Q: The target is a HEPN AbiU2-like domain-containing protein from Pseudomonadota.

Target sequence: MGTIGLAGGSLLSELGSKTDIHLFFDCLNTFVVAKHSEQDWSLLSDRLYKRYLRLNELDAALVLMEQVRNKFAALPSNAIDWQDYEETKAATNNRLDTSKGTLADVFERFFENFVRCCESAKNSYEMFKSYAGYKYEPVRFIVTDIPWFTAENMRPLEEYDALEGEPFWAR

Starting binder: REYILFSEEEMELIEELVRNAETESEEDDGDKTYIRIKVSDDIRLDVLYENGKIIAVEIRVERFR

Every structure and change in binding described here is computed rather than measured.

What does Y3I+V39I, in the binder's first and third strands, do?

A: The mutant is far less likely to bind, by the model. Binder Y3 starts out pairing its backbone with target L12, resting against target L12 and E14, and hydrogen bonding to the latter. Binder V39 touches target M127. The mutant cannot be placed reliably. Losing tyrosine's reach and hydroxyl may matter, but neither swap is isolated. The starting binder remains the current lead.

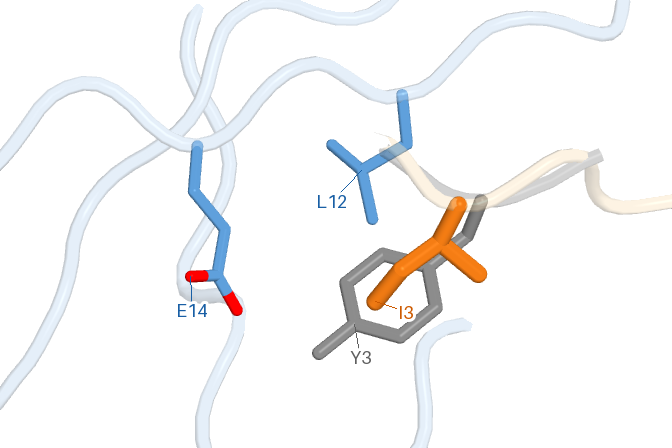
Y3I beside target L12 and E14, with the old side chain gray, the new one orange and target residues blue. Dashes in these pictures mark polar contacts in a single prediction; a bond that most other predictions lack is treated as absent in the text.

Q: What about E2S+F6Y+E9I, spanning the first strand, the following loop and the first helix?

A: Computed binding goes down sharply. In the current lead, E2 forms a salt bridge with target R116, F6 lies against target S10 and F128, and E9 has no lasting contact. Serine cannot keep that charge pair, a possible cause, but no dependable bound structure emerges to show it.

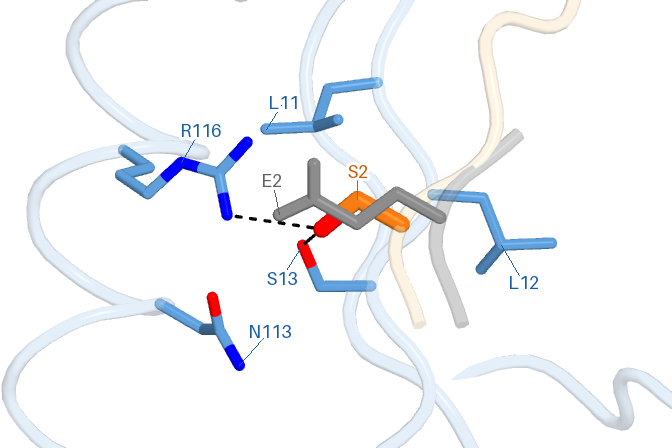
E2S near target L11, S13 and R116.

Q: How does R1V, at the binder's N-terminus, fare?

A: It is predicted to bind more weakly. Valine keeps both arginine's backbone hydrogen bond to target E14 and its packing there, so the contacts leave the drop unexplained. Arginine's positive charge may help beside this acidic residue.

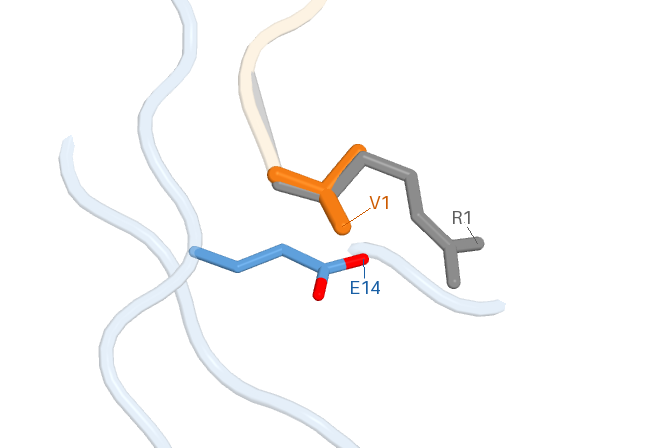
R1V next to target E14.

Q: And L13I, in the first helix?

A: This swap is predicted to be helpful, and the mutant becomes the current lead. Both side chains sit against target F128 and Y131. Isoleucine branches closer to the backbone and perhaps fits those aromatic rings more snugly, though its partners are unchanged.

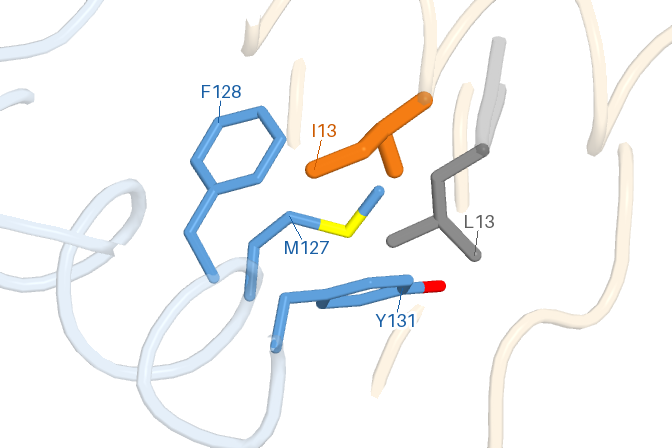
L13I with target M127, F128 and Y131.

Q: What happens with F6L+I59T, in the loop before that helix and the fifth strand?

A: Predicted binding is much weaker. Binder L6 keeps phenylalanine's contacts with target S10 and F128. Binder I59 covers target N123, S124, M127 and F128; threonine keeps the backbone hydrogen bond to N123 but loses S124 and F128. Target M127 also exchanges contact with binder V39 for binder I14. A smaller, polar residue probably suits this greasy patch poorly, although the swaps are not separated.

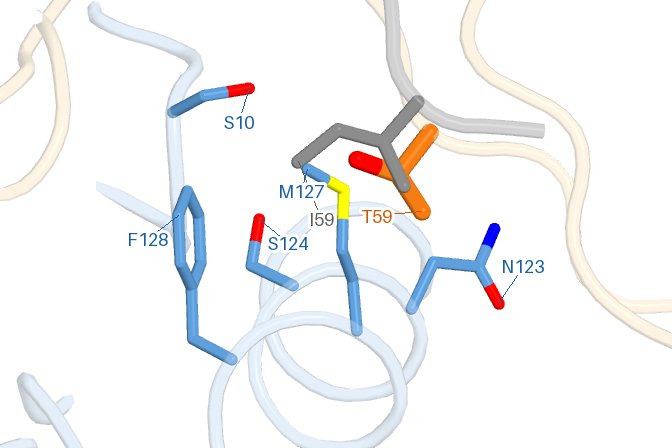
I59T among target N123, S124, M127 and F128.

Q: What is the result for R63Y, near the binder's C-terminus?

A: Computed binding goes down. Arginine only grazes target E126, and tyrosine makes no stable contact. Elsewhere, binder L5 loses touch with target A7 and L11. Either that shift or the loss of a weak charge attraction could contribute.

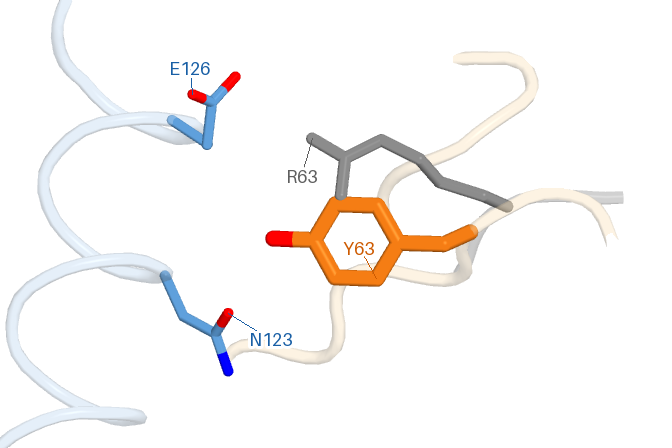
R63Y shown with target N123 and E126.

Q: How about L5N, in the loop after the first strand?

A: It is predicted to be harmful. Leucine reaches target A7, S10, L11, L12, W148, F149 and M154. Asparagine preserves the backbone pairing with target S10 and adds a hydrogen bond to the backbone of target G9, but gives up target A7, W148, F149 and M154. A polar amide seems a poor match for this largely nonpolar surface.

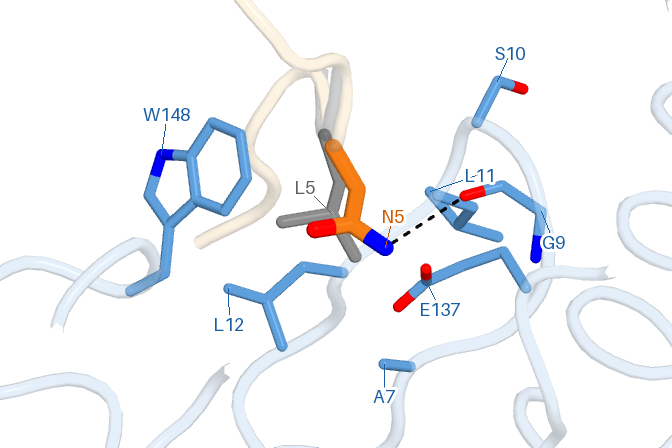
L5N near target G9, S10, L12 and W148.

Q: What comes of L5M+I59K, in that loop and the fifth strand?

A: By the model, binding becomes much less likely. Both original residues lie on hydrophobic surfaces, binder L5 around target W148 and binder I59 on target M127 and F128. The mutant has no trustworthy placement. Burying lysine's charge would plausibly be costly, but methionine's share is unknown.

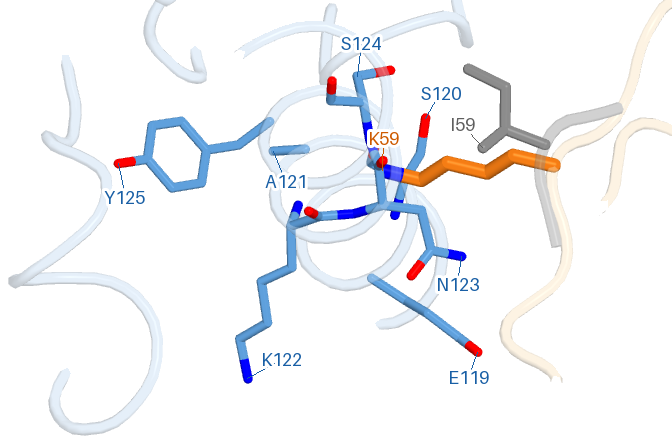
I59K, with the mutant laid onto the earlier design's pose, near target S120, N123 and S124.

Q: And V61A, further along the fifth strand?

A: The mutant is predicted to bind more weakly. Valine leans on target N123 and E126, whereas alanine just brushes N123. Binder L17 and I43 gain contacts with target M127 and N123 respectively, while binder Y3 and L5 lose some of theirs. A lone methyl group is probably too short to cover this part of the target helix.

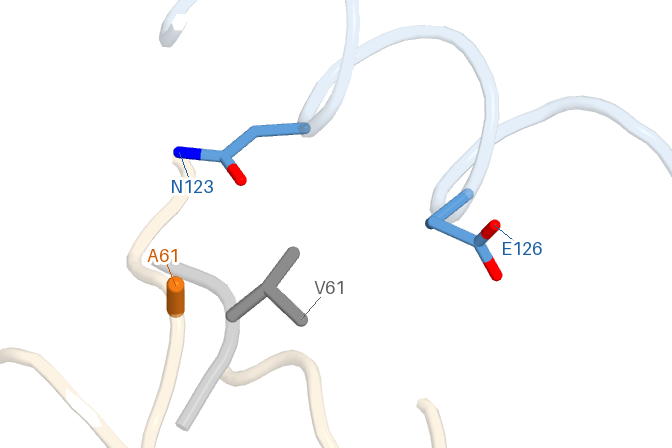
V61A beside target N123 and E126.

Q: What does E2D+F6L do in the first strand and its loop?

A: Computed binding goes up, and both swaps join L13I in the current lead. Aspartate keeps the salt bridge to target R116 and the packing on target L11, and now hydrogen bonds to target S13. Leucine retains target S10 and F128, although binder R1 and L5 lose some packing. The shorter acid may position its carboxylate better, but neither swap can take sole credit. Since F6L is tolerated here, I59T looks the likelier cause of the drop with F6L+I59T.

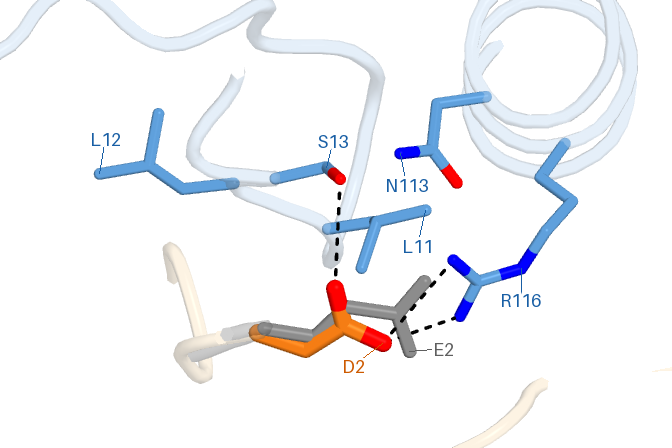
E2D with target L11, S13 and R116.

Q: How does L5A+E9F+R63Y, across that loop, the first helix and the tail, turn out?

A: It is predicted to bind more tightly and takes over as the current lead. Binder A5 keeps the backbone pairing with target S10 and touches target W148, giving up leucine's other contacts. Where binder E9 had no regular partner, phenylalanine lies against target Y131, G133 and Y134. Binder Y63 stays off the target, while binder R1 and L17 pick up packing on target E14 and M127 respectively. The new aromatic contacts plausibly outweigh the losses, especially as R63Y alone lowers computed binding, but E9F is not isolated.

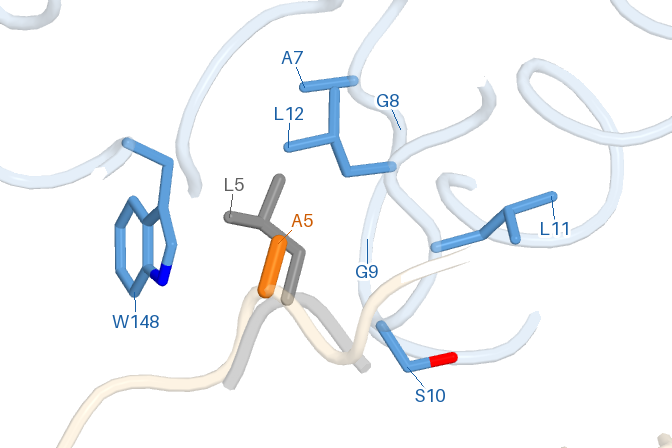
L5A near target A7, S10, L12 and W148.

Q: What about R1M, at the N-terminus?

A: The model makes this mutant less likely to bind. Methionine retains arginine's backbone hydrogen bond and packing with target E14, so the contacts offer no explanation. With both valine and methionine falling short, charge seems more relevant than length.

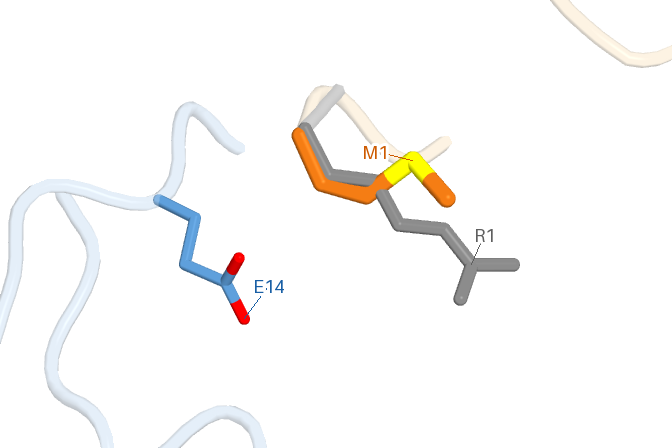
R1M beside target E14.

Q: And I4L+D42R+R65Q, in the first strand, a later loop and the C-terminus?

A: Together they are predicted to be harmful. Either residue at binder position 4 only skims target S10 and W148. Binder R42 gains a faint contact with target E126, and position 65 stays unengaged. Binder A5 picks up target L12 as binder R1 loses packing on target E14. These small shifts point to no clear cause.

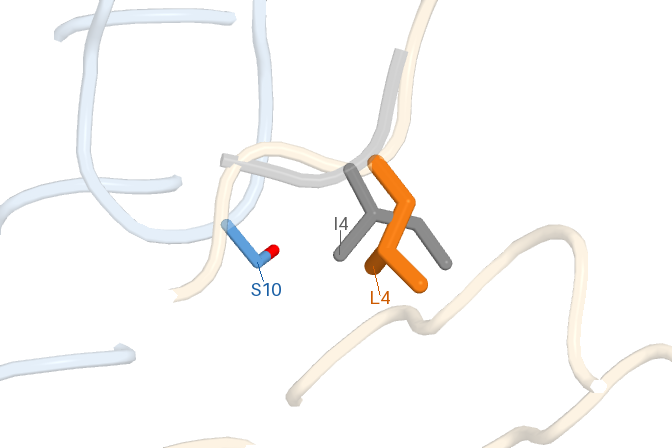
I4L next to target S10.

Q: What follows from A5Q+L6S+L45I, in the loop after the first strand and in the fourth strand?

A: Computed binding falls steeply. Glutamine adds contacts with target A7 and L12 and a hydrogen bond to the backbone of target G9. Serine, however, loses leucine's hold on target F128 and scarcely reaches target S10 and F149. Binder I45 still meets target M127, though binder L17 no longer does. Lost hydrophobic cover at binder position 6 is a reasonable suspect, without clearing the other swaps.

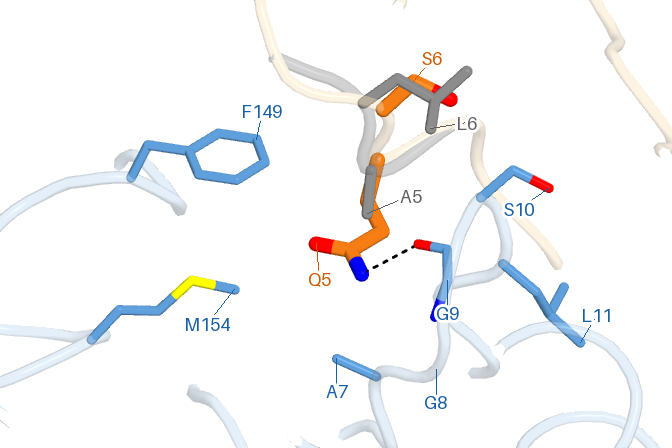
A5Q+L6S near target A7, G9, S10 and F149.

Q: How does D2E+I4L+S25Y, in the first two strands, compare?

A: It is expected to bind more weakly than the current lead. Glutamate keeps the salt bridge to target R116 but trades the hydrogen bond with target S13 for simple packing. Binder position 4 remains marginal, position 25 stays off the interface, and binder A5 gains target L12. This fits a preference for aspartate, though I4L could also contribute.

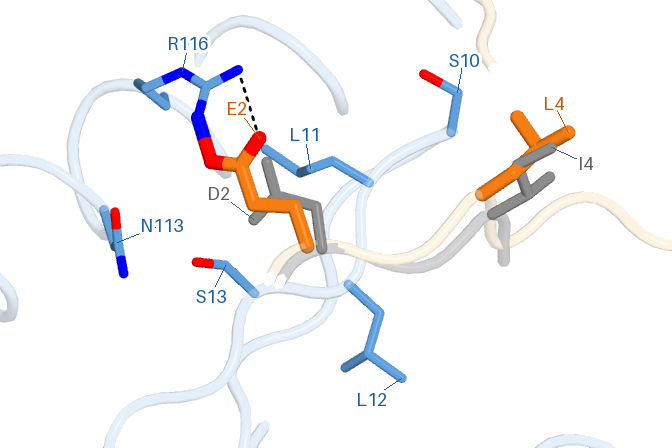
D2E+I4L with target S10, S13 and R116.

Q: What about I4L+A56L, in the first and fifth strands?

A: Binding is less likely, by the model. Binder L4 still hardly meets the target, and L56 makes only glancing contact with target L11, where alanine had nothing steady. Binder R1 loses packing on target E14, and binder A5 gains target L12. I4L recurs in mutants with weaker predicted binding, perhaps because isoleucine favors a strand, but it never appears alone.

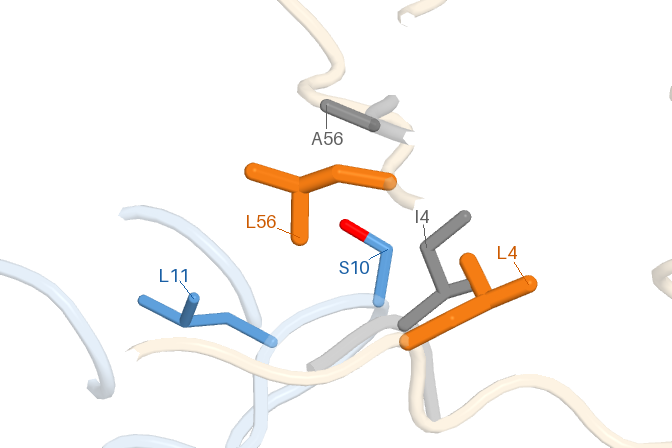
I4L+A56L beside target S10 and L11.

Q: And L6A+F9A+I59V, in the loop, the first helix and the fifth strand?

A: Computed binding goes down. Binder A6 loses target S10 and F128, and binder A9 loses target Y131, G133 and Y134. Valine keeps isoleucine's contacts except for target F128. A new salt bridge from binder E58 to target R116 apparently cannot make up for uncovering those aromatic residues.

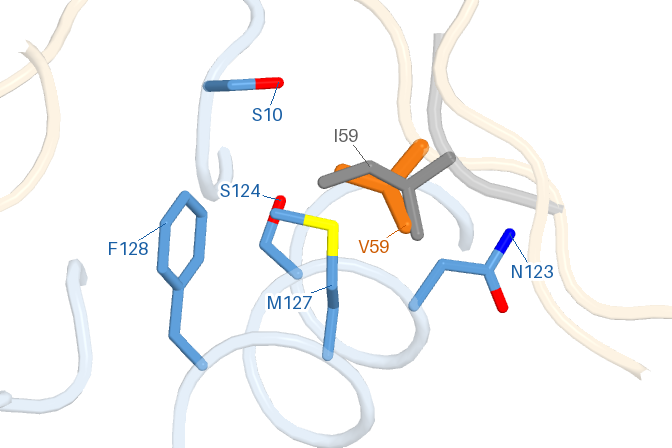
I59V among target N123, S124, M127 and F128.

Q: What does I13M do in the first helix?

A: It is predicted to be very harmful. Methionine touches target F128 and Y131 just as isoleucine does, while binder A5 shifts from target W148 to L12. The contacts do not account for so large a drop. As isoleucine also outperforms leucine, its compact, less flexible shape may be what suits this spot.

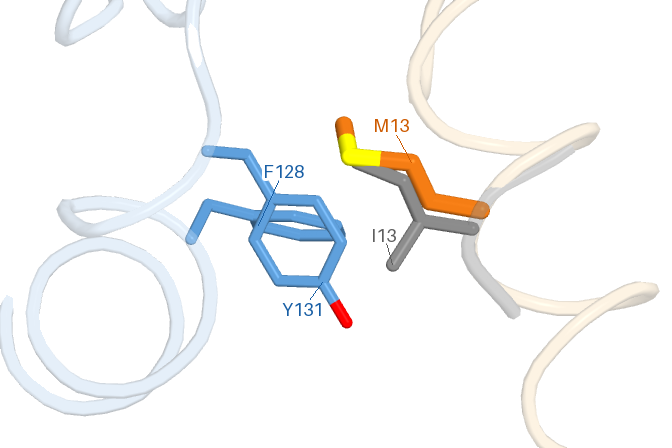
I13M next to target F128 and Y131.

Q: How does R1S+L6W+E10V, at the N-terminus, the loop and the first helix, fare?

A: The model finds it far less likely to bind. In the current lead, R1 engages target E14, L6 meets target S10 and F128, and E10 rests on target F128 and Y134. The mutant's position on the target is too uncertain to read new contacts. Tryptophan may crowd the site, and serine removes a possibly useful charge, but the effects cannot be separated.

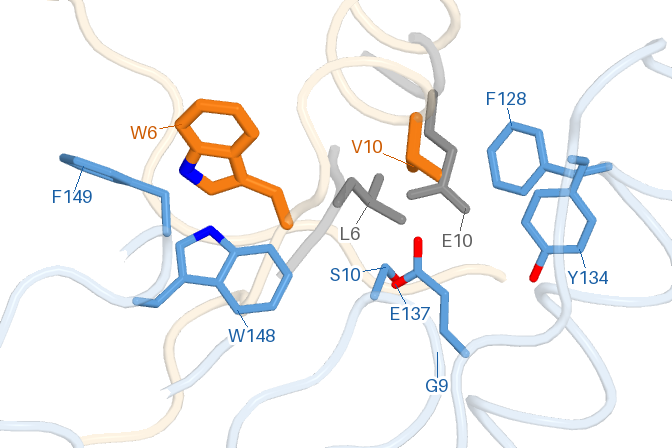
L6W+E10V near target S10, F128, Y134 and W148.

Q: Which design is best overall?

A: The one carrying E2D+L5A+F6L+E9F+L13I+R63Y. It is predicted to bind far more tightly than the starting binder, and its interface is modelled with confidence.

Final sequence: RDYIALSEFEMEIIEELVRNAETESEEDDGDKTYIRIKVSDDIRLDVLYENGKIIAVEIRVEYFR

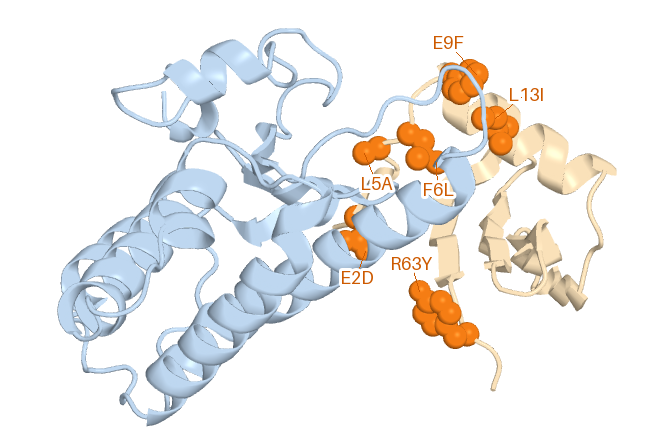
The whole final complex, with the target pale blue, the binder pale orange and side chains that differ from the start as orange spheres.

Q: What does this target want from a binder?

A: The predictions favor two anchors. In one, binder positions 1, 3 and 5 pair their backbones with target E14, L12 and S10. Arginine is preferred at binder position 1, and tyrosine is retained at 3. Aspartate at 2 reaches both target S13 and R116, while a nonpolar residue suits 5, with alanine sufficient alongside binder F9.

The other is hydrophobic cover for target M127, F128, Y131 and Y134 and the adjoining helix surface. On the binder, the predictions favor leucine at 6, phenylalanine at 9, isoleucine at 13 and 59, and valine at 61, supported by E10, I14, L17, V39, I43 and L45. Of these preferences, only 13 and 61 rest on single swaps.

The predictions argue against removing the charge at binder position 1, placing polar residues at 5, 6 or 59, using methionine at 13, or shrinking 61. Mutants with tyrosine or tryptophan at 6, or leucine at 4, also fare poorly in the model, though always in company with other swaps.